# Nanobody substitutions against a CheY-like receiver

The target is the FOG: CheY-like receiver from Phenylobacterium.

Target sequence: MAAAARRVDPVRRILVVDDDEQLCELVTDILEDAGYEAHCIHNDRGAFSALSGVMAYAALVVDVNLGPGVTGFDVARFARQMRPTLPVLYVSGDSSEASFRAFGVPGSAFVEKPFPADELVRRLRLITGDNEA

Starting nanobody and first template, numbered sequentially along the chain: EVQLVESGGGLVQPGGSLRLSCAASGSIFGIDFMAWYRQAPGKGRELVAGIARAGATLYADSVKGRFTISRDNAKNTLYLQMNSLRPEDTAVYYCAFFIFNPVTGKGYDYWGQGTLVTVSS

This is the structural model for those sequences.
């Protein structure tokens, strides 16, 4: 997959959704250092709009807490209606393991804040089936 | 010049129904996501329901099973069927259309003026 030839499938483009702009940029930097392309979205409506568009994402990395009203679980369920197997990685600073077990989409993963950069990337690679060269 | 115009609001008794509509007064191309938001007195604006061009939907927990969103892509028209209305559904309902530019990673949004829904005995 990481062959020298140009990719014609979705670039390893990750949609990152977190209302904390500094953390969103940090996650973007971590993913780009790991060879992914990342788009950083800071609110629910931006996420819904991006997911509704023509751009294909290889995975969704979404903060569970997106402020009042809508959660990362809602974003992921919406995404899975359009892409039923879209890999999803939830991120949360709360003790959210019970919420993840209750509301996480099938086959998704979860990391708690604060997290090491390599743990984020490792979890993402597992759910996407991405093989390192 | 593009304006979104909502219609169908009004006063209704608890348990009643209303159908909201929203149409654009000009040409809009490439609308990815259409949504209804509402704002009750003294509250922030909250998402009620949304629908993608391809038909994927989402609903706030408070309206699931009672409200149905739909869109007509050829006419760029958005609908909300509201059944089993409750006093807590009282709000100004806003229509919004969103376009996402995947090259820039930025979105554009259009909003209506709002239509009042009052649910009261």

All structures and binding outcomes here come from computer prediction, not laboratory measurement.

## 1. Phe98 to Pro

Problem: The binder's Phe98, in CDR3, rests against the target's Arg45. What happens if it becomes Pro?

Solution: The variant is predicted to bind better and becomes the template. Pro98 keeps the Arg45 contact and adds a backbone hydrogen bond to target Ser49. The binder's Tyr37 now reaches Arg45, while its Phe100 trades Ser49 and Ala50 for Gly46. Proline restricts the backbone, which may help shape the loop against this helix.

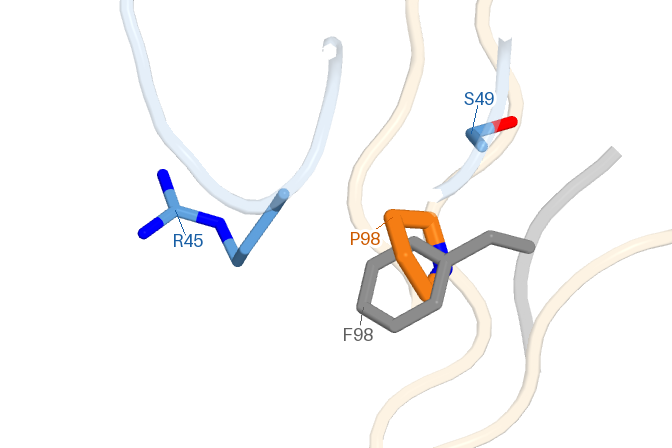
Phe98 to Pro beside target Arg45 and Ser49, with the old side chain gray, the new one orange and target residues blue. Throughout, dashed lines are the polar contacts of just the one model drawn; some don't hold up in repeat predictions, and the text doesn't count them.

## 2. Gly107 to Leu

Problem: The binder's Gly107, also in CDR3, makes no lasting contact with the target. Does Leu here change anything?

Solution: Predicted binding improves, and Leu107 joins the template. It lies against target Gly46, and the binder's Phe100 returns to Ser49 and Ala50. A helical glycine leaves room for a partner's side chain, and leucine plausibly fills that space.

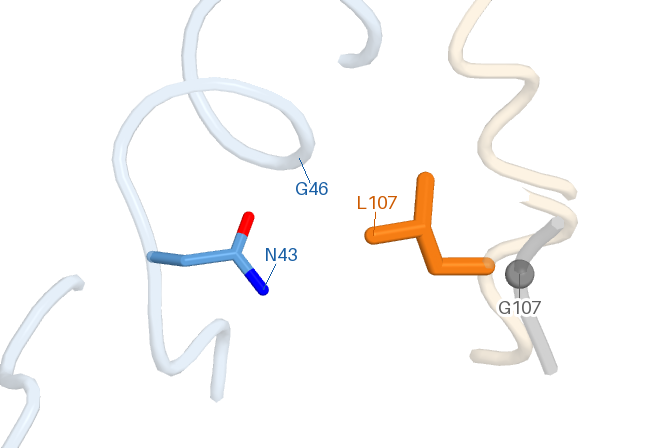
Gly107 to Leu near target Asn43 and Gly46.

## 3. Ala54 to Ser, Ala56 to Val, Asp109 to Glu

Problem: In the binder's CDR2, Ala54 has no stable contact, while Ala56 touches target Phe78, Gln81 and Met82. In CDR3, Asp109 forms a salt bridge with target Arg45. How do Ser54, Val56 and Glu109 fare together?

Solution: This variant is predicted to bind better, so all three substitutions enter the template. Ser54 grazes Met82, Val56 keeps alanine's partners, and Glu109 preserves the salt bridge. The binder's Phe33, Tyr37 and Ala52 gain contacts with target Ser52, Asp44 and Met82, respectively. Valine may cover the largely nonpolar patch more fully, but no single substitution can take the credit.

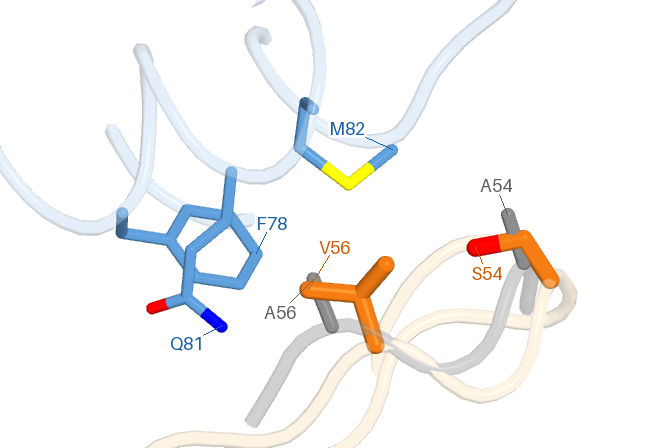
Ala56 to Val and Ala54 to Ser beside target Phe78, Gln81 and Met82.

## 4. Pro98 to Asn

Problem: The binder's Pro98 sits against target Arg45 and Ser49, with a backbone hydrogen bond to the latter. What does polar Asn do here?

Solution: It is predicted to bind worse, and Pro98 stays. Asn98 only brushes both residues and loses the hydrogen bond. Among other shifts, the binder's Phe100 leaves target His39. The more flexible residue probably holds the loop less snugly against the helix.

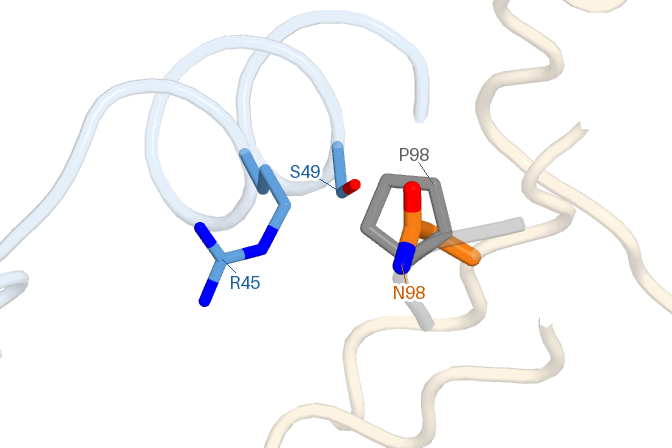
Pro98 to Asn beside target Arg45 and Ser49.

## 5. Pro102 to Ala

Problem: The binder's Pro102, in CDR3, touches target Met55 and makes a backbone hydrogen bond to His39. How does Ala compare?

Solution: Predicted binding is about the same, and the template keeps Pro102. Alanine retains both interactions, suggesting that backbone placement matters more here than the proline ring.

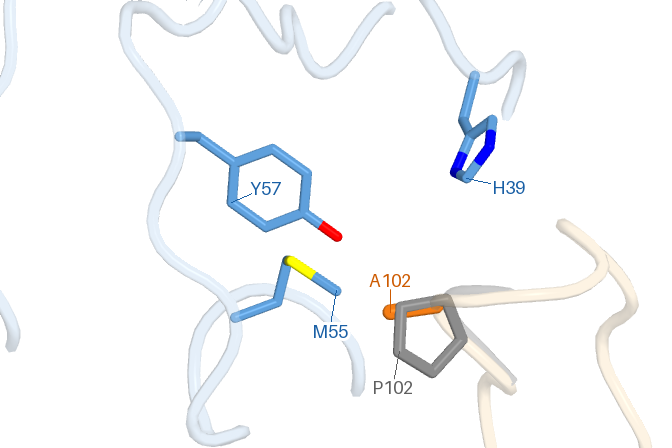
Pro102 to Ala near target His39, Met55 and Tyr57.

## 6. Asp32 to Ser, Phe33 to Met, Phe100 to His

Problem: In the binder's CDR1, Asp32 touches target Ser52 and Gly53, and Phe33 lies against Phe48, Ser49, Ser52 and Phe78. The binder's Phe100 covers target His39, Ile41, Ser49 and Ala50, with a backbone hydrogen bond to Ser49. What follows from Ser32, Met33 and His100?

Solution: The variant is predicted to bind far worse and is set aside. No reliable placement on the target emerges, so there are no contacts to read. Replacing both phenyl rings may remove too much nonpolar packing, though the three effects cannot be separated.

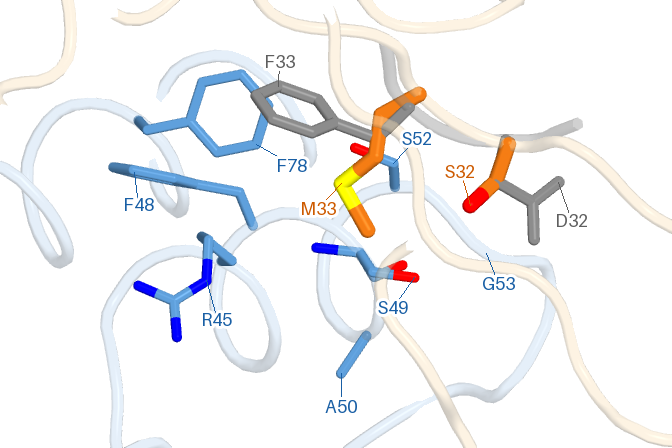
Phe33 to Met and Asp32 to Ser, overlaid on the template's pose near target Phe48, Ser49, Ser52, Gly53 and Phe78.

## 7. Ala52 to Thr

Problem: The binder's Ala52, in CDR2, touches target Met82. What is the effect of the larger Thr?

Solution: The prediction hardly moves, and Ala52 remains. Thr52 keeps Met82 and also reaches target Ser52 and Phe78. There seems to be room for it, but added contacts do not guarantee better predicted binding.

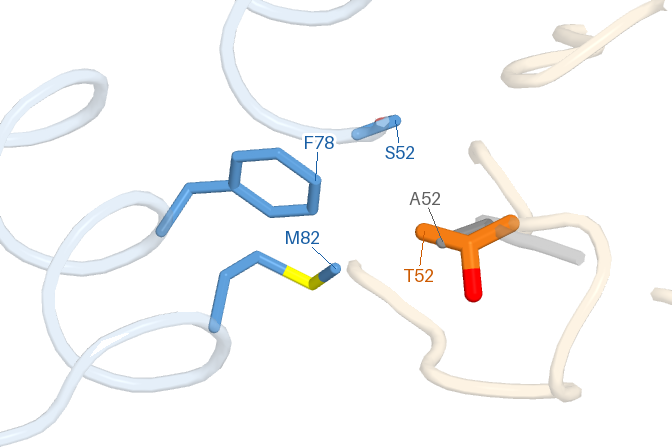
Ala52 to Thr among target Ser52, Phe78 and Met82.

## 8. Asp32 to His, Phe100 to Thr, Pro102 to Tyr

Problem: The binder's Asp32 meets target Ser52 and Gly53, its Phe100 spans His39, Ile41, Ser49 and Ala50, and its Pro102 meets His39 and Met55. How do His32, Thr100 and Tyr102 perform?

Solution: Predicted binding is far worse, so the template stands. His32 and Tyr102 keep their predecessors' contacts. Thr100 hydrogen-bonds to Ser49 and the Gly46 backbone but no longer reaches His39 or Ile41, and the binder's Phe33 loses Ser52. The new polar bonds may be a poor exchange for the ring's coverage, although the other substitutions could contribute.

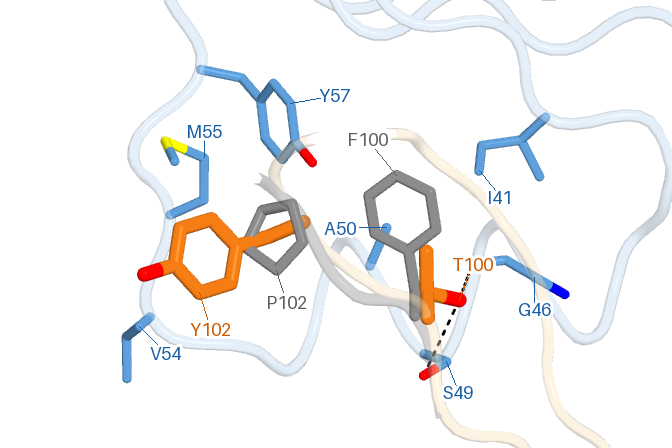
Phe100 to Thr and Pro102 to Tyr near target Ile41, Gly46, Ser49, Ala50 and Met55.

## 9. Asp32 to Glu, Phe33 to Lys, Phe100 to Arg

Problem: The binder's Asp32, Phe33 and Phe100 line the target helix carrying Phe48, Ser49 and Ser52. What happens with Glu32, Lys33 and Arg100, all charged?

Solution: This combination is predicted to bind far worse and is dropped. The nanobody adopts a different pose. Glu32 skims target Met82 and Arg83, while Lys33 hydrogen-bonds to the backbone of Leu51 and Gly53. Arg100 bonds to Thr85 but lies near the like-charged Arg83. The rings' original sites probably offer too little compensation for burying a charge.

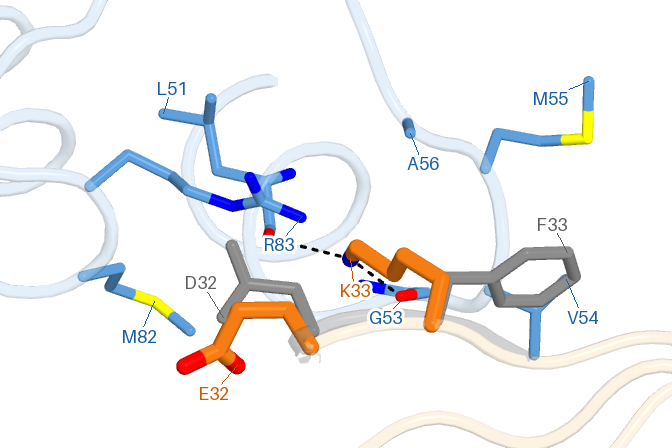
Phe33 to Lys and Asp32 to Glu near target Leu51, Gly53, Met82 and Arg83, with the template overlaid on the variant's pose.

## 10. Phe33 to His

Problem: The binder's Phe33 contacts target Phe48, Ser49, Ser52 and Phe78. How does His, another flat ring, behave as the only substitution?

Solution: Far worse binding is predicted, with no dependable pose, and Phe33 is kept. This change alone is enough to unsettle the modelled complex. Histidine is smaller and more polar, and likely a poor partner for the target's phenylalanines.

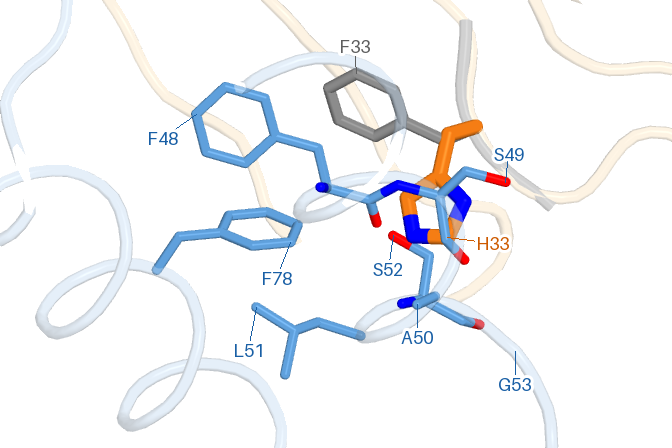
Phe33 to His, overlaid on the template's pose near target Phe48, Ser49, Ser52 and Phe78.

## 11. Phe100 to Trp

Problem: The binder's Phe100 bridges target His39 and Ile41 on a strand and Ser49 and Ala50 on a helix. What does the larger Trp do?

Solution: The variant is predicted to bind about as well as the template, which retains Phe100. Trp100 preserves these contacts and adds a hydrogen bond to target Tyr57. Either large aromatic ring apparently spans the site adequately.

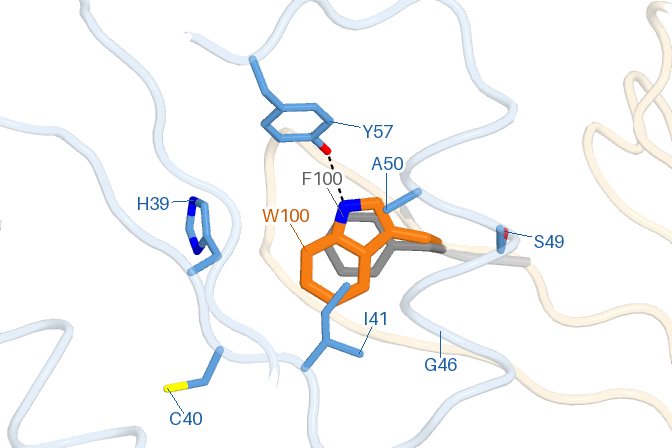
Phe100 to Trp among target His39, Ile41, Ser49, Ala50 and Tyr57.

## 12. Asp32 to Asn, Phe33 to Trp, Phe100 to Leu

Problem: The binder's Asp32 borders target Gly53, its Phe33 meets Phe48 and Phe78, and its Phe100 reaches from Ser49 to His39. What comes of Asn32, Trp33 and Leu100?

Solution: The variant is predicted to bind worse and is not carried forward. Asn32 keeps its contacts, but Trp33 loses target Ser52, and Leu100 loses His39 and the backbone bond to Ser49. The binder's Pro98 also lets go of Ser49. Shape seems to matter alongside hydrophobicity, though no one substitution can be blamed.

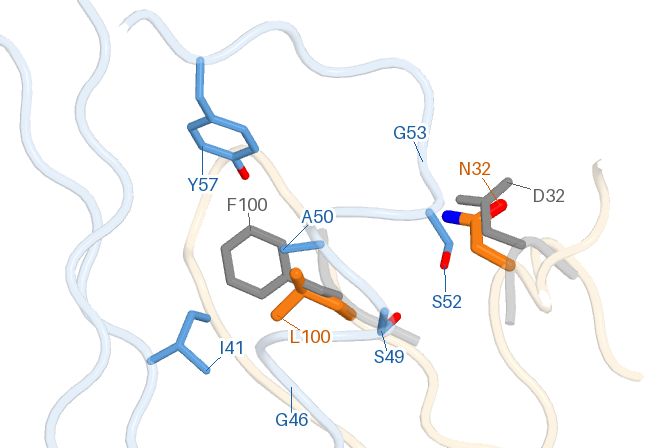
Phe100 to Leu and Asp32 to Asn near target Ile41, Ser49, Ala50, Ser52 and Gly53.

## 13. Leu58 to Arg

Problem: The binder's Leu58, in CDR2, nestles against target Phe48 and Phe78. How does Arg fare there?

Solution: Predicted binding becomes far worse, and Leu58 stays. The complex cannot be modelled with confidence. A long, charged side chain probably suits this aromatic patch poorly, and the nearby target Arg77 may add repulsion.

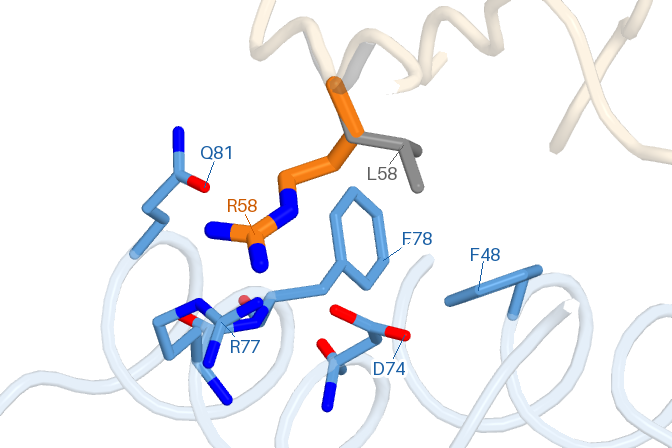
Leu58 to Arg, overlaid on the template's pose near target Phe48, Asp74, Arg77 and Phe78.

## 14. Phe29 to Ser

Problem: The binder's Phe29, in CDR1, has no persistent target contact. Does changing it to Ser matter?

Solution: Predicted binding is essentially unchanged, and the template keeps Phe29. Ser29 also stays clear of the target, which likely explains the indifference.

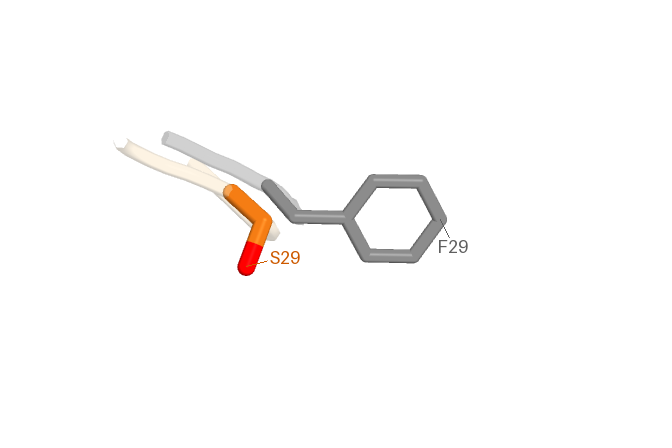
Phe29 to Ser, with no target residue close enough to draw.

## 15. Phe33 to Ile, Pro98 to Leu, Pro102 to Phe

Problem: The binder's Phe33 touches target Phe48, Ser49, Ser52 and Phe78, its Pro98 meets Arg45 and Ser49, and its Pro102 meets His39 and Met55. What do Ile33, Leu98 and Phe102 bring?

Solution: Together they are predicted to bind far worse, leaving the template unchanged. Phe102 gains target Arg13, Glu37 and Tyr57, but Ile33 loses Ser52 and Phe78. Leu98 keeps only the backbone bond at Ser49, and the binder's Phe100 leaves His39. Gains at the edge may not offset poorer central packing, though the causes remain entangled.

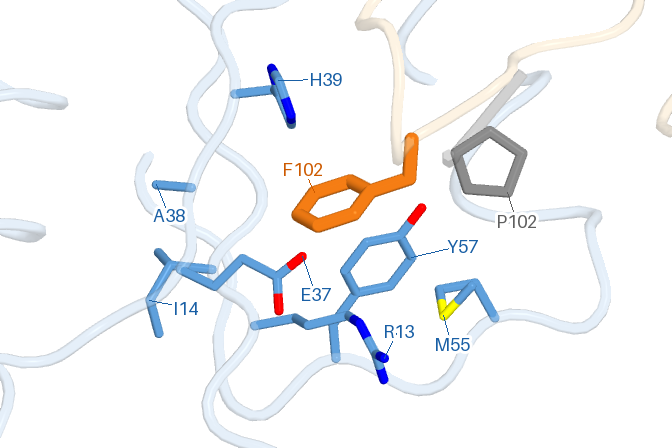
Pro102 to Phe near target Arg13, Glu37, His39, Met55 and Tyr57.

## What this target wants from a binder

The best design is the template from variant 3, carrying Ser54, Val56, Pro98, Leu107 and Glu109. It has a confidently modelled interface and is predicted to bind far better than the starting nanobody.

Final sequence: EVQLVESGGGLVQPGGSLRLSCAASGSIFGIDFMAWYRQAPGKGRELVAGIARSGVTLYADSVKGRFTISRDNAKNTLYLQMNSLRPEDTAVYYCAFPIFNPVTGKLYEYWGQGTLVTVSS

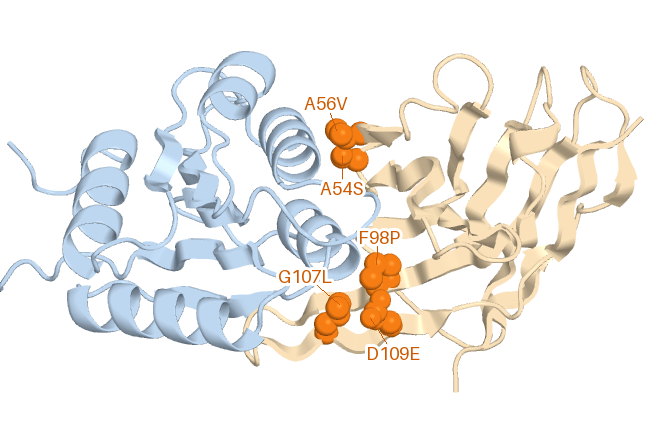
The final complex, with the target pale blue, the binder pale orange and side chains that differ from the start as orange spheres.

The predictions favor nonpolar packing on target Phe48 and Phe78, supplied by the binder's Phe33 and Leu58, with Val56 alongside at Phe78 and Met82. In CDR3 they favor Pro98 beside target Ser49, Leu107 over Gly46, and Phe or Trp at binder position 100 reaching His39 and Ile41. The binder's acidic residue 109 pairs with target Arg45 in the model, though its contribution is not isolated. Binder positions 29, 52 and 102 tolerate Ser, Thr and Ala, respectively.

The predictions argue against His at binder position 33, Arg at 58 and Asn at 98. Combinations that replace Phe33 or Phe100 with smaller or charged residues also fare poorly, even when they add hydrogen bonds or contacts elsewhere.